# Designing a minibinder against a hydrogenase maturation protease

The target is a hydrogenase maturation protease from Betaproteobacteria.

Target sequence: MVAARILCIGNRFVGGDDFGPRVYDTLAGMERPADVEIVDGGLAGLNLLRFLEDGRPVVFVDAVSGFASIGEITVIDGDTVARQTNGSFGHEAGLPFLLSVLPAVVDNPPPRIRLVGCEGGASDGAVLDAARLSLQLALEAG

Starting binder: PSEEEKNATKLAQLEPAVVIFKEKLAKVEEEWKRRGKKGDPKKFEEDKKEIEDLFKKFEEEKLEMNAEEFRLFGKEIAMKIFAMIEEFIN

The predicted pose of the binder on its target:
């Protein structure tokens, strides 16, 4: 039974949009509780709904813009992400939009949602830190 | 909760979501124009009209819809907007 999920968002093949995929790969190589599911979520869209309908906490991992200094890891509440409606289209398209309409498209109340973000390019150390932080947040919620 | 409570809850969730859908569609159109109207402009206008017709259908039918119908309606609009983003923006 899944206790929490970590959903990594991004395009693995685009520099500057591979933060989530790099964190996914790092998490895949780490020891973790069997009830924490990690997901290579790709780009955000309705493909993610199946992970958001059972009420279990979710930690998204994605590149961000306008939240922190370059290279910095930050944690952003899901409601704050949902209110980010400025046109940042492309590689992060859809996550703020998806979260903003989530109550209307799922049967159950939306889960607790947080985002672990990195501004700009991330070092290997930052990717490892984000993987550890994402797991910590998932375990604290679960 | 009762079916009536489920329907009322979903309507209360979908009404604000329709506002968000309208705002998002407008921003998609703004970005499409900013990027030089890539793709087929006739298809863009047809896709936009389909969504606008769904907005009109919601206003006409919302008091007759149940919770499942609201959810499927919300999913349909969201799907169409994501498809437009993929085709005309990404």
């Amino acid at each position: 039974m899944v206790a929490a999920r970590i959903l990594c968002i991004g395009n693995r093949f685009v520099g500057g949009d591979d933060f989530g995929p790099r964190v996914y790969d790092t998490l895949a190589g780490m020891e973790r509780p069997a009830d924490v599911e990690i997901v290579d979520g790709g780009l955000a869209g309705l493909n993610l709904l199946r992970f958001l309908e059972d009420g279990r906490p979710v930690v998204f991992v994605d590149a961000v813009s306008g939240f922190a200094s370059i290279g910095e890891i930050t944690v952003i509440d899901g409601d704050t992400v949902a209110r980010q409606t400025n046109g940042s289209f492309g590689h992060e398209a859809g996550l703020p939009f998806l979260l903003s309409v989530l109550p209307a498209v799922v049967d159950n109340p939306p889960p607790r949602i947080r985002l672990v973000g990195c501004e700009g390019g991330a070092s290997d150390g930052a990717v490892l830190d984000a993987a550890r932080l994402s797991l910590q947040l998932a375990l604290e919620a679960g | 909760p009762s079916e009536e409570e489920k329907n009322a809850t979903k309507l209360a969730q979908l009404e604000p979501a329709v506002v968000i859908f309208k705002e998002k569609l407008a921003k998609v159109e703004e970005e499409w124009k900013r990027r030089g109207k890539k793709g087929d402009p006739k298809k863009f206008e047809e896709d936009k009209k389909e969504i606008e017709d769904l907005f009109k259908k919601f206003e006409e039918e919302k008091l007759e819809m149940n919770a499942e119908e609201f959810r499927l309606f919300g999913k349909e609009i969201a799907m169409k907007i994501f498809a437009m983003i993929e085709e005309f923006i990404n």

All structures and binding changes here are computed predictions, not laboratory measurements.

## Design 1

Identify the impact on binding of giving the starting binder tyrosine in place of Lys27, histidine in place of Arg71 and phenylalanine in place of Ala78.

Prediction: Binding strength increases. Ala78 only grazes the target, whereas Phe78 meets its hydrophobic Leu46, Phe97, Leu98 and Val101. His71 gives up a salt bridge to target Asp107, and position 27 switches from target Phe89 to Asn86. Added burial may outweigh the lost bridge, though no substitution is tested alone. This becomes the template, the best design so far and the base for further substitutions.

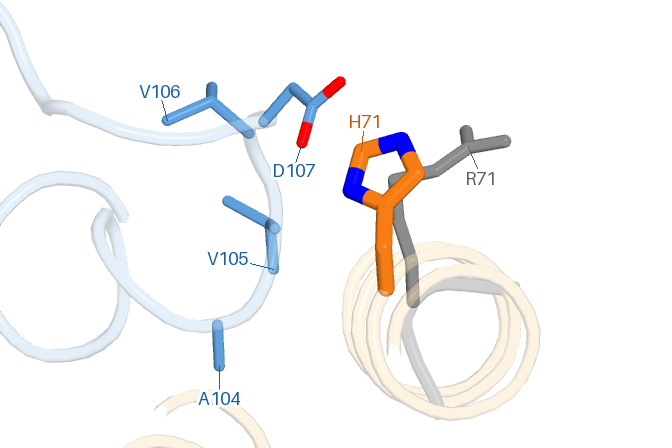
Histidine in place of Arg71 near target Val106 and Asp107, with the old side chain gray, the new orange and target residues blue. These views use one predicted model apiece and draw its polar contacts as dashes; the text goes by what most predictions agree on, which may be fewer bonds.

## Design 2

True or false: valine in place of Leu14, phenylalanine in place of Ile20 and tyrosine in place of Lys75 would boost the template's affinity.

Prediction: False; affinity drops sharply. No reliable binding arrangement emerges. Losing Lys75's salt bridge to target Glu53 could contribute, as could disturbing Ile20's fit against target Ser100 and Val101.

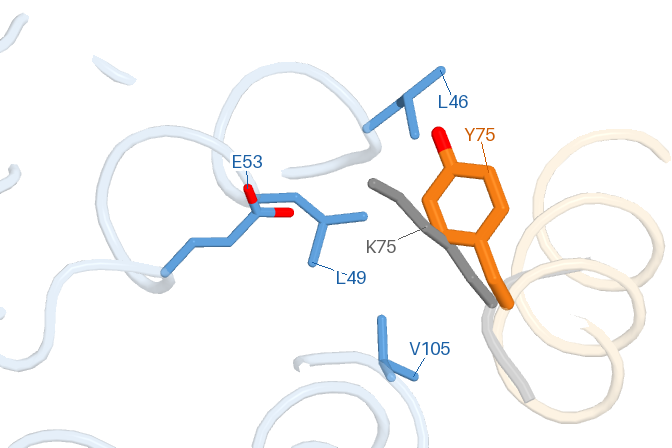
Tyrosine in place of Lys75, near target Leu49 and Glu53.

## Design 3

Would you expect leucine in place of both Lys24 and Phe78 to loosen the template's hold?

Prediction: Yes, it loosens greatly. Leu24 still touches target Phe97 but cannot make lysine's hydrogen bond to target Asn86. Leu78 keeps target Val101 and adds Val105, but loses Leu46, Phe97 and Leu98. Either substitution could be responsible.

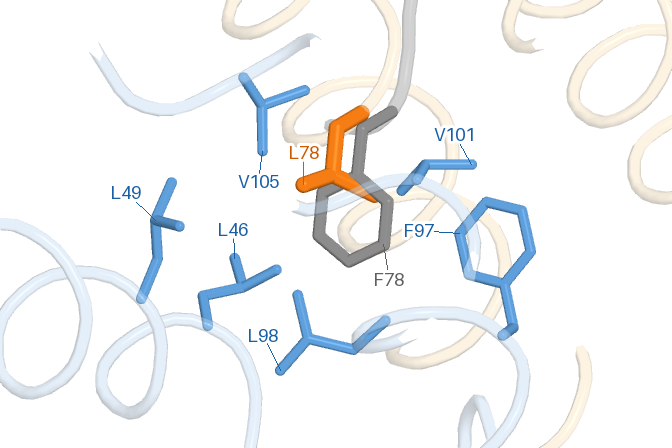
Leucine in place of Phe78, near target Phe97, Val101 and Val105.

## Design 4

Identify the impact on the template of isoleucine in place of Lys24 and leucine in place of Asn90.

Prediction: Binding strength falls steeply. Ile24 stays against target Phe97, but binder positions 24 and 27 both lose target Asn86. Leu90 merely brushes target Leu43, apparently too little to compensate.

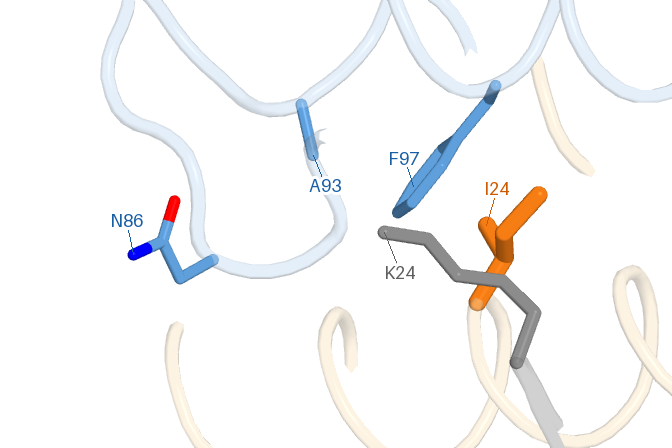
Isoleucine in place of Lys24, near target Asn86 and Phe97.

## Design 5

True or false: leucine in place of Lys24 and tyrosine in place of Ile85 would raise the template's affinity.

Prediction: False; affinity is far lower. The binder shifts, again losing target Asn86, and its Lys75 and Ile81 slip off target Leu49 and Phe97, respectively. Tyr85 hardly reaches target Glu92.

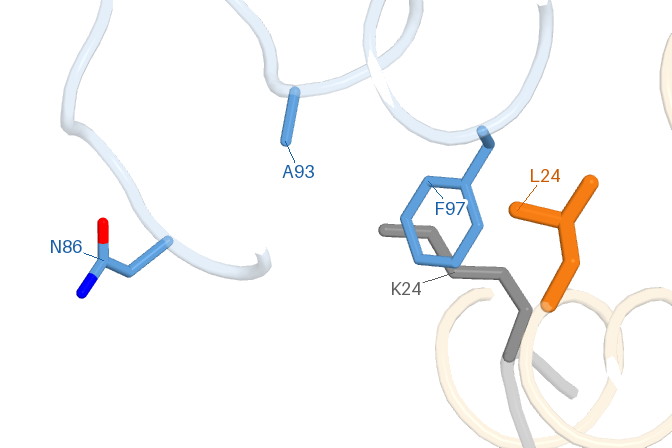
Leucine in place of Lys24, near target Asn86 and Phe97.

## Design 6

Would you expect aspartate in place of Ile20 and asparagine in place of Ile81 to loosen the template's hold?

Prediction: Yes, drastically. The binder cannot be placed with confidence. The two isoleucines cover target Phe97, Ser100 and Val101, a mostly nonpolar surface where polar replacements would probably shed water without finding good partners.

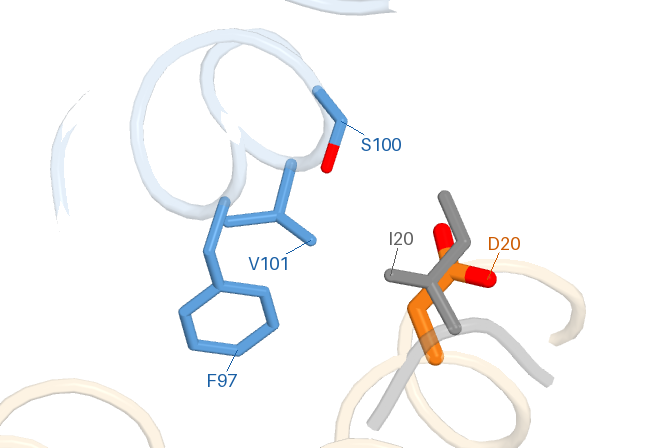
Aspartate in place of Ile20, near target Phe97, Ser100 and Val101.

## Design 7

Identify the impact on the template of phenylalanine in place of Lys24 and leucine in place of Lys75.

Prediction: Binding strength decreases greatly. Phe24 rests against target Ala93 and Phe97, but the hydrogen bond to target Asn86 and the salt bridge to target Glu53 disappear. Nonpolar contact seems a poor exchange for these links.

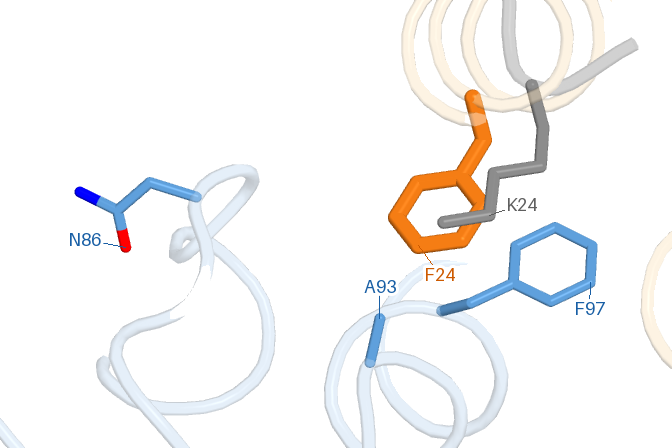
Phenylalanine in place of Lys24, near target Asn86, Ala93 and Phe97.

## Design 8

True or false: leucine in place of Phe70 and alanine in place of Gly74 would boost the template's affinity.

Prediction: False; affinity stays about level. Ala74's methyl group settles against target Ala104 and Val105, while position 70 loses a marginal contact and binder Phe82 leaves target Gly45. These small changes may cancel, and the template is retained.

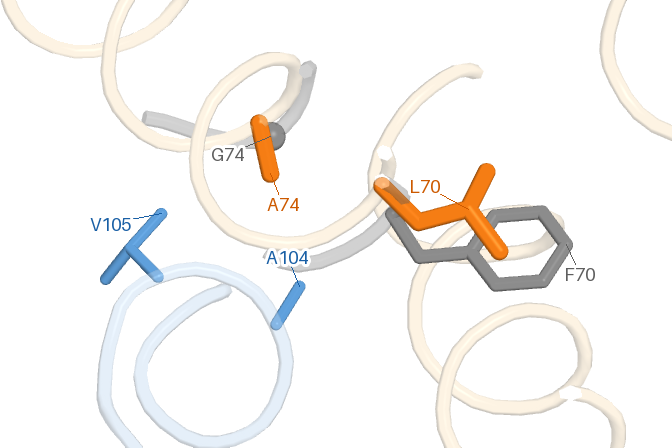
Alanine in place of Gly74 and leucine in place of Phe70, near target Ala104 and Val105.

## Design 9

Would you expect arginine in place of Lys10, glutamine in place of Lys24 and glutamate in place of Phe78 to loosen the template's hold?

Prediction: Yes, severely. No dependable complex is modelled. Glu78 would push a charge into the hydrophobic patch around target Phe97, a plausible cause, though both lysines' hydrogen bonds are also at stake.

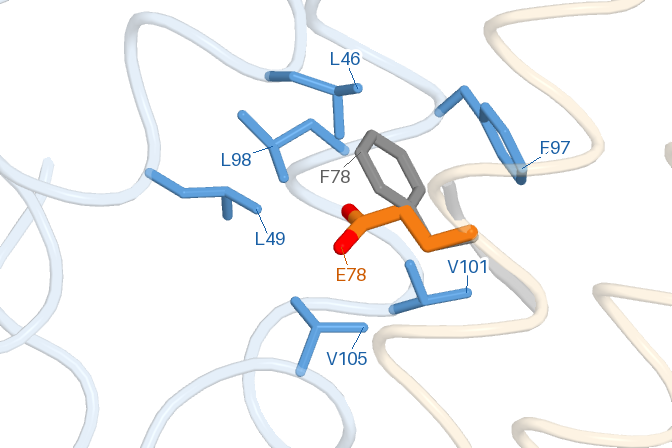
Glutamate in place of Phe78, overlaid on the template's pose near target Phe97 and Leu98.

## Design 10

Identify the impact on the template of arginine in place of Lys10, lysine in place of Arg35 and aspartate in place of Gly74.

Prediction: Binding strength plunges. The binder's placement becomes uncertain. Asp74 may crowd nonpolar target Ala104 and Val105, and Arg10 may fail to reproduce lysine's hydrogen bonds to the target backbone at Pro103 and Val106. Arg35 has no consistent contact to lose.

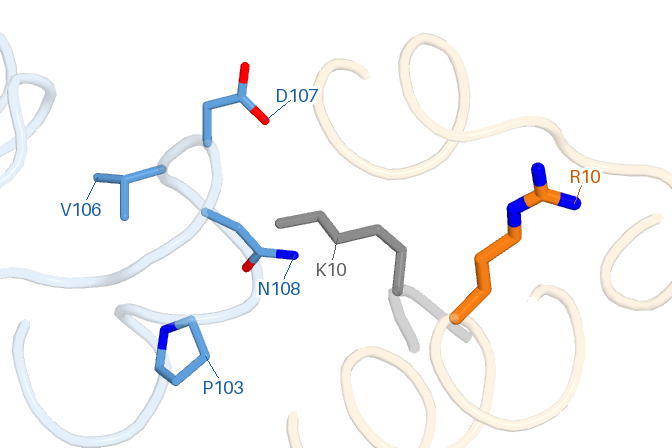
Arginine in place of Lys10, overlaid on the template's pose near target Pro103 and Val106.

## Design 11

True or false: alanine in place of both Leu14 and Phe78, with glutamine in place of Ile20, would boost the template's affinity.

Prediction: False; affinity falls a long way. No convincing complex forms. All three substitutions remove hydrophobic surface, probably undermining the packing around target Val101.

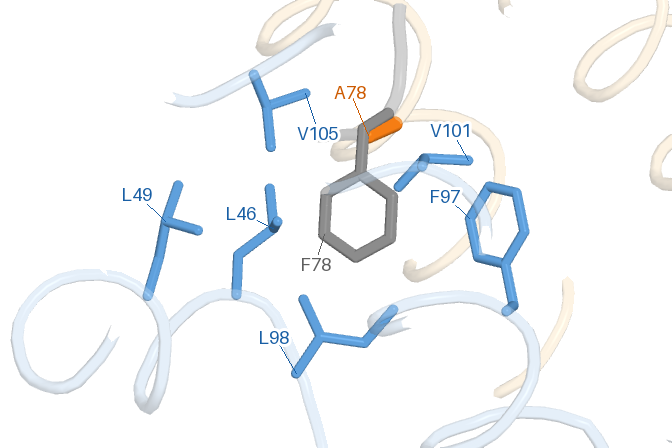
Alanine in place of Phe78, near target Leu46, Phe97 and Val101.

## Design 12

Would you expect leucine in place of Phe78 and isoleucine in place of Phe82 to loosen the template's hold?

Prediction: No, the hold is essentially unchanged. Leu78 touches target Phe97 and Val105, while position 82 moves from target Ala44 and Gly45 to Leu46 and Ala93. Aliphatic side chains can apparently stand in for both rings. The template stays.

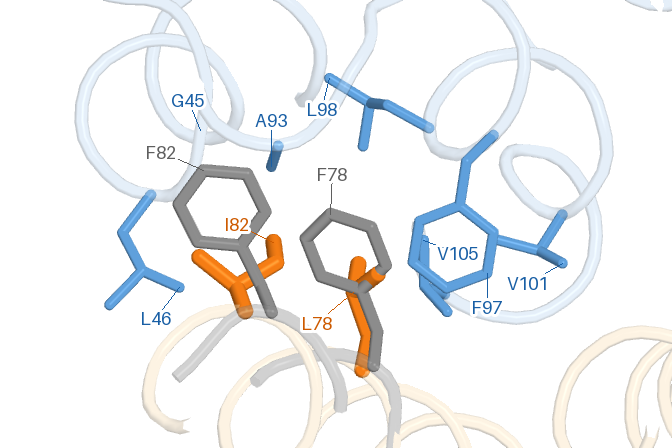
Leucine in place of Phe78 and isoleucine in place of Phe82, near target Leu46 and Phe97.

## Design 13

Identify the impact on the template of tyrosine in place of Leu14 and proline in place of Tyr27.

Prediction: Binding strength decreases sharply. Tyr14 finds no lasting partner, and Pro27 only skims target Phe89. Proline may distort the first helix, which would explain why binder Lys10 and Lys24 lose hydrogen bonds to target Pro103 and Asn86, respectively.

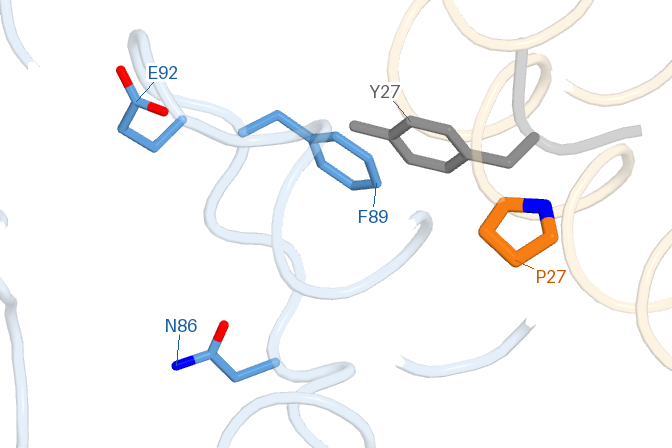
Proline in place of Tyr27, near target Asn86 and Phe89.

## Design 14

True or false: arginine in place of His71 and leucine in place of Phe78 would boost the template's affinity.

Prediction: True, affinity goes up. Long, positively charged Arg71 restores the salt bridge to target Asp107. Leu78 lies against target Phe97 and Val105, and binder Lys10, Gln13 and Leu14 close onto target Ala104. Since Leu78 accompanies no gain in designs 3 and 12, arginine is the likelier contributor, but this is unproven. Both substitutions enter the template.

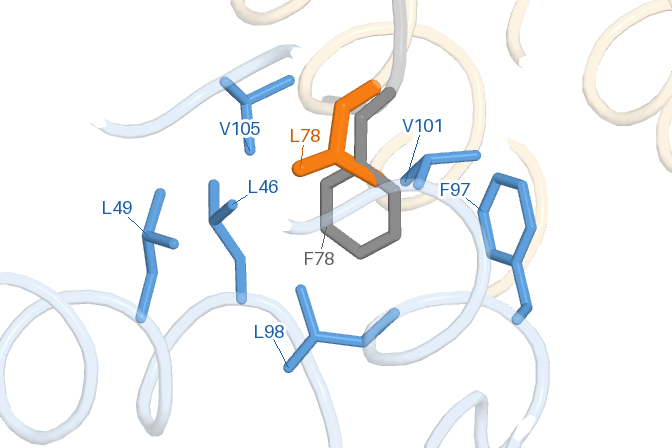
Leucine in place of Phe78, near target Phe97, Leu98 and Val105.

## Design 15

Would you expect glutamate in place of Tyr27 and lysine in place of Met79 to loosen the template's hold?

Prediction: No, it tightens. Position 27 leaves target Asn86 and Glu92 for Phe89, joined by binder Val28, while Lys79 keeps methionine's contact with target Leu46. Binder Lys10 and Gln13 gain hydrogen bonds to target Asn108. Target Glu92 loses its salt bridge with binder Arg35, but also its likely repulsion with binder Glu31. The benefit may come from this wider adjustment, and both substitutions join the template.

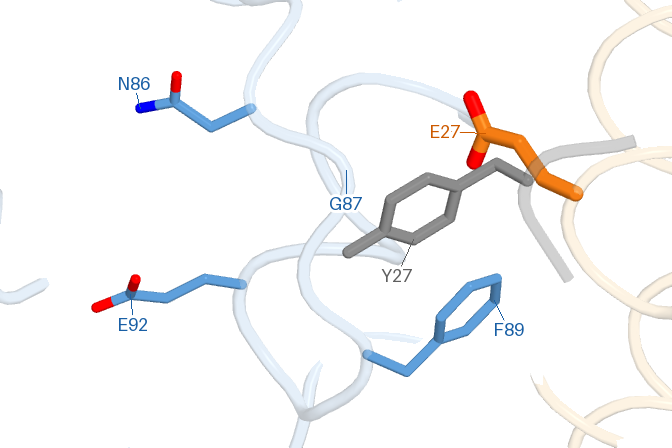
Glutamate in place of Tyr27, near target Asn86, Phe89 and Glu92.

## Design 16

Identify the impact on the template of arginine in place of Lys24, aspartate in place of Val28 and phenylalanine in place of Lys79.

Prediction: Binding strength decreases. Arg24 gains a hydrogen bond to target Ala93's backbone, and Phe79 reaches target Leu49. However, binder positions 24, 28 and 31 release target Phe89, and the bonds to target Asn108 vanish, which seemingly costs more.

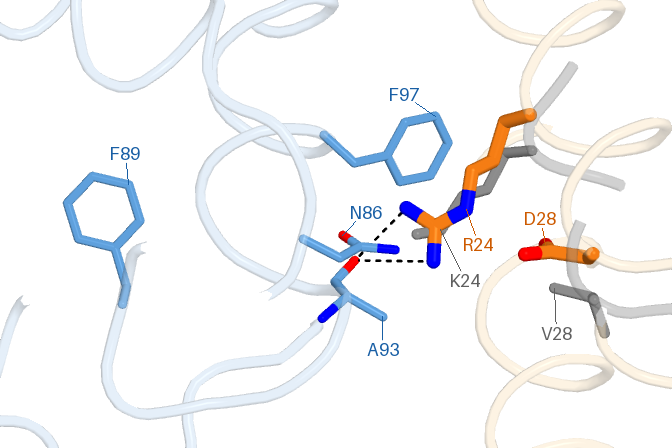
Arginine in place of Lys24 and aspartate in place of Val28, near target Phe89 and Ala93.

## Design 17

True or false: methionine in place of Phe21 and lysine in place of Glu30 would raise the template's affinity.

Prediction: False; affinity goes down. Met21 preserves contact with target Phe97 and Val101, and position 30 remains outside the interface. Binder Ile85 loses target Phe89, but the contacts offer no clear explanation.

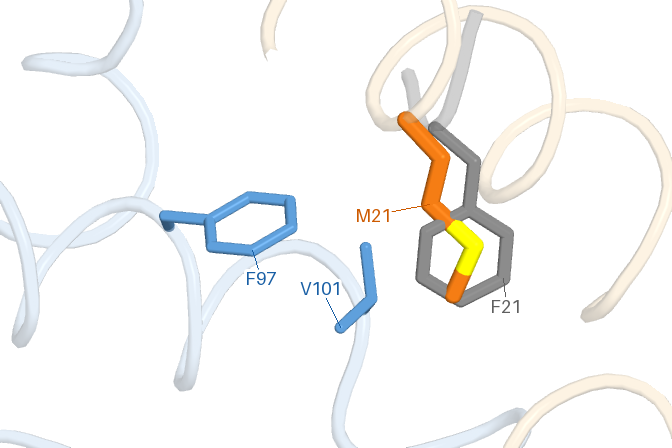
Methionine in place of Phe21, near target Phe97 and Val101.

## Design 18

Would you expect leucine in place of Lys10 and lysine in place of Arg71 to loosen the template's hold?

Prediction: Yes, it loosens greatly. Leu10's side chain cannot hydrogen bond to target Pro103, Val106 or Asn108. Lys71 takes over the backbone bonds but lacks arginine's bridge to target Asp107, and binder Gln13 disengages. One lysine apparently cannot do both jobs.

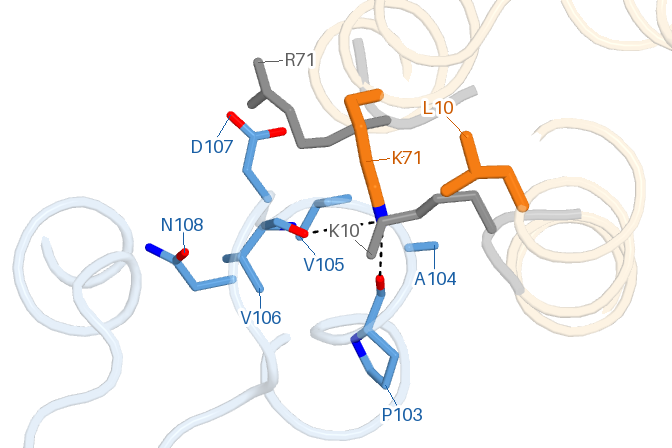
Lysine in place of Arg71 and leucine in place of Lys10, near target Pro103 through Asn108.

## Design 19

Identify the impact on the template of serine in place of Ala17 and methionine in place of Ile85.

Prediction: Binding strength decreases. Ser17 keeps alanine's contact with target Val101, where its hydroxyl may be unwelcome. Position 85 moves from target Phe89 to Phe97, binder Val28 also leaves Phe89, and the bonds to target Asn108 disappear. Neither substitution is kept.

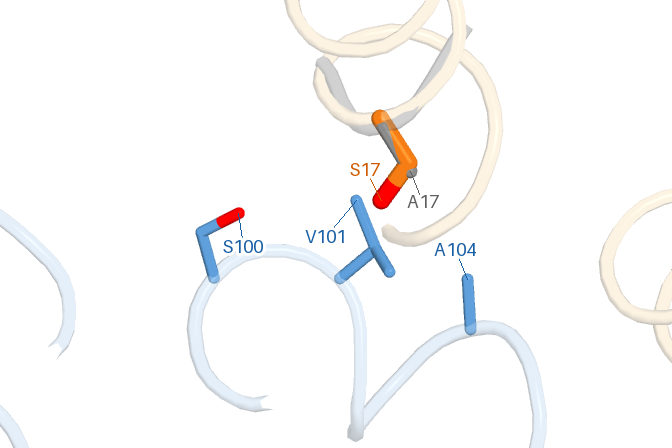
Serine in place of Ala17, near target Ser100, Val101 and Ala104.

## What the target wants

Design 15 is the best overall, predicted to bind far better than the start. It carries glutamate in place of Lys27, leucine in place of Ala78 and lysine in place of Met79.

Final binder: PSEEEKNATKLAQLEPAVVIFKEKLAEVEEEWKRRGKKGDPKKFEEDKKEIEDLFKKFEEEKLEMNAEEFRLFGKEILKKIFAMIEEFIN

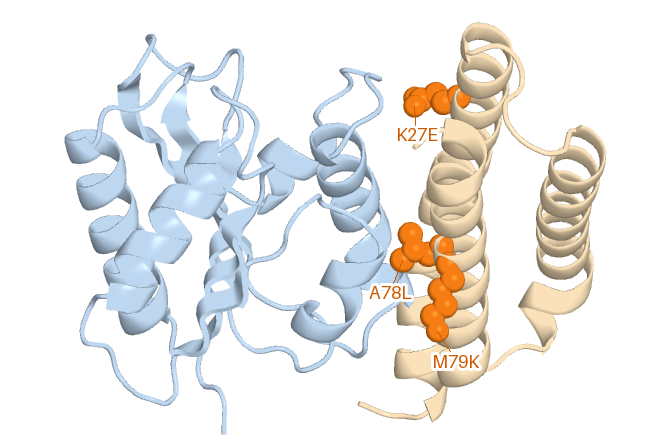
The final complex, with the target pale blue, the binder pale orange and side chains that differ from the start as orange spheres.

The predictions favor a hydrophobic binder face at positions 17, 20, 21, 78, 81 and 82, covering target Leu46, Phe97, Leu98, Val101 and Val105. Leucine or phenylalanine can serve at 78. They also favor surrounding target Phe89 with binder Val28, Ile85 and Ile89, alongside Lys24, Glu27 and Glu31, whose carbon stems can lie against a ring.

At the rim, the predictions favor long polar side chains: binder Lys10 for the target backbone at Pro103 and Val106, Lys10 and Gln13 for target Asn108, Arg71 for target Asp107, and Lys75 for target Glu53.

They disfavor polar residues in the hydrophobic face, aspartate at binder position 28 or 74, proline in the first helix, and replacing binder Lys10, Lys24 or Lys75. Because every design combines substitutions, these preferences for individual positions remain inferences.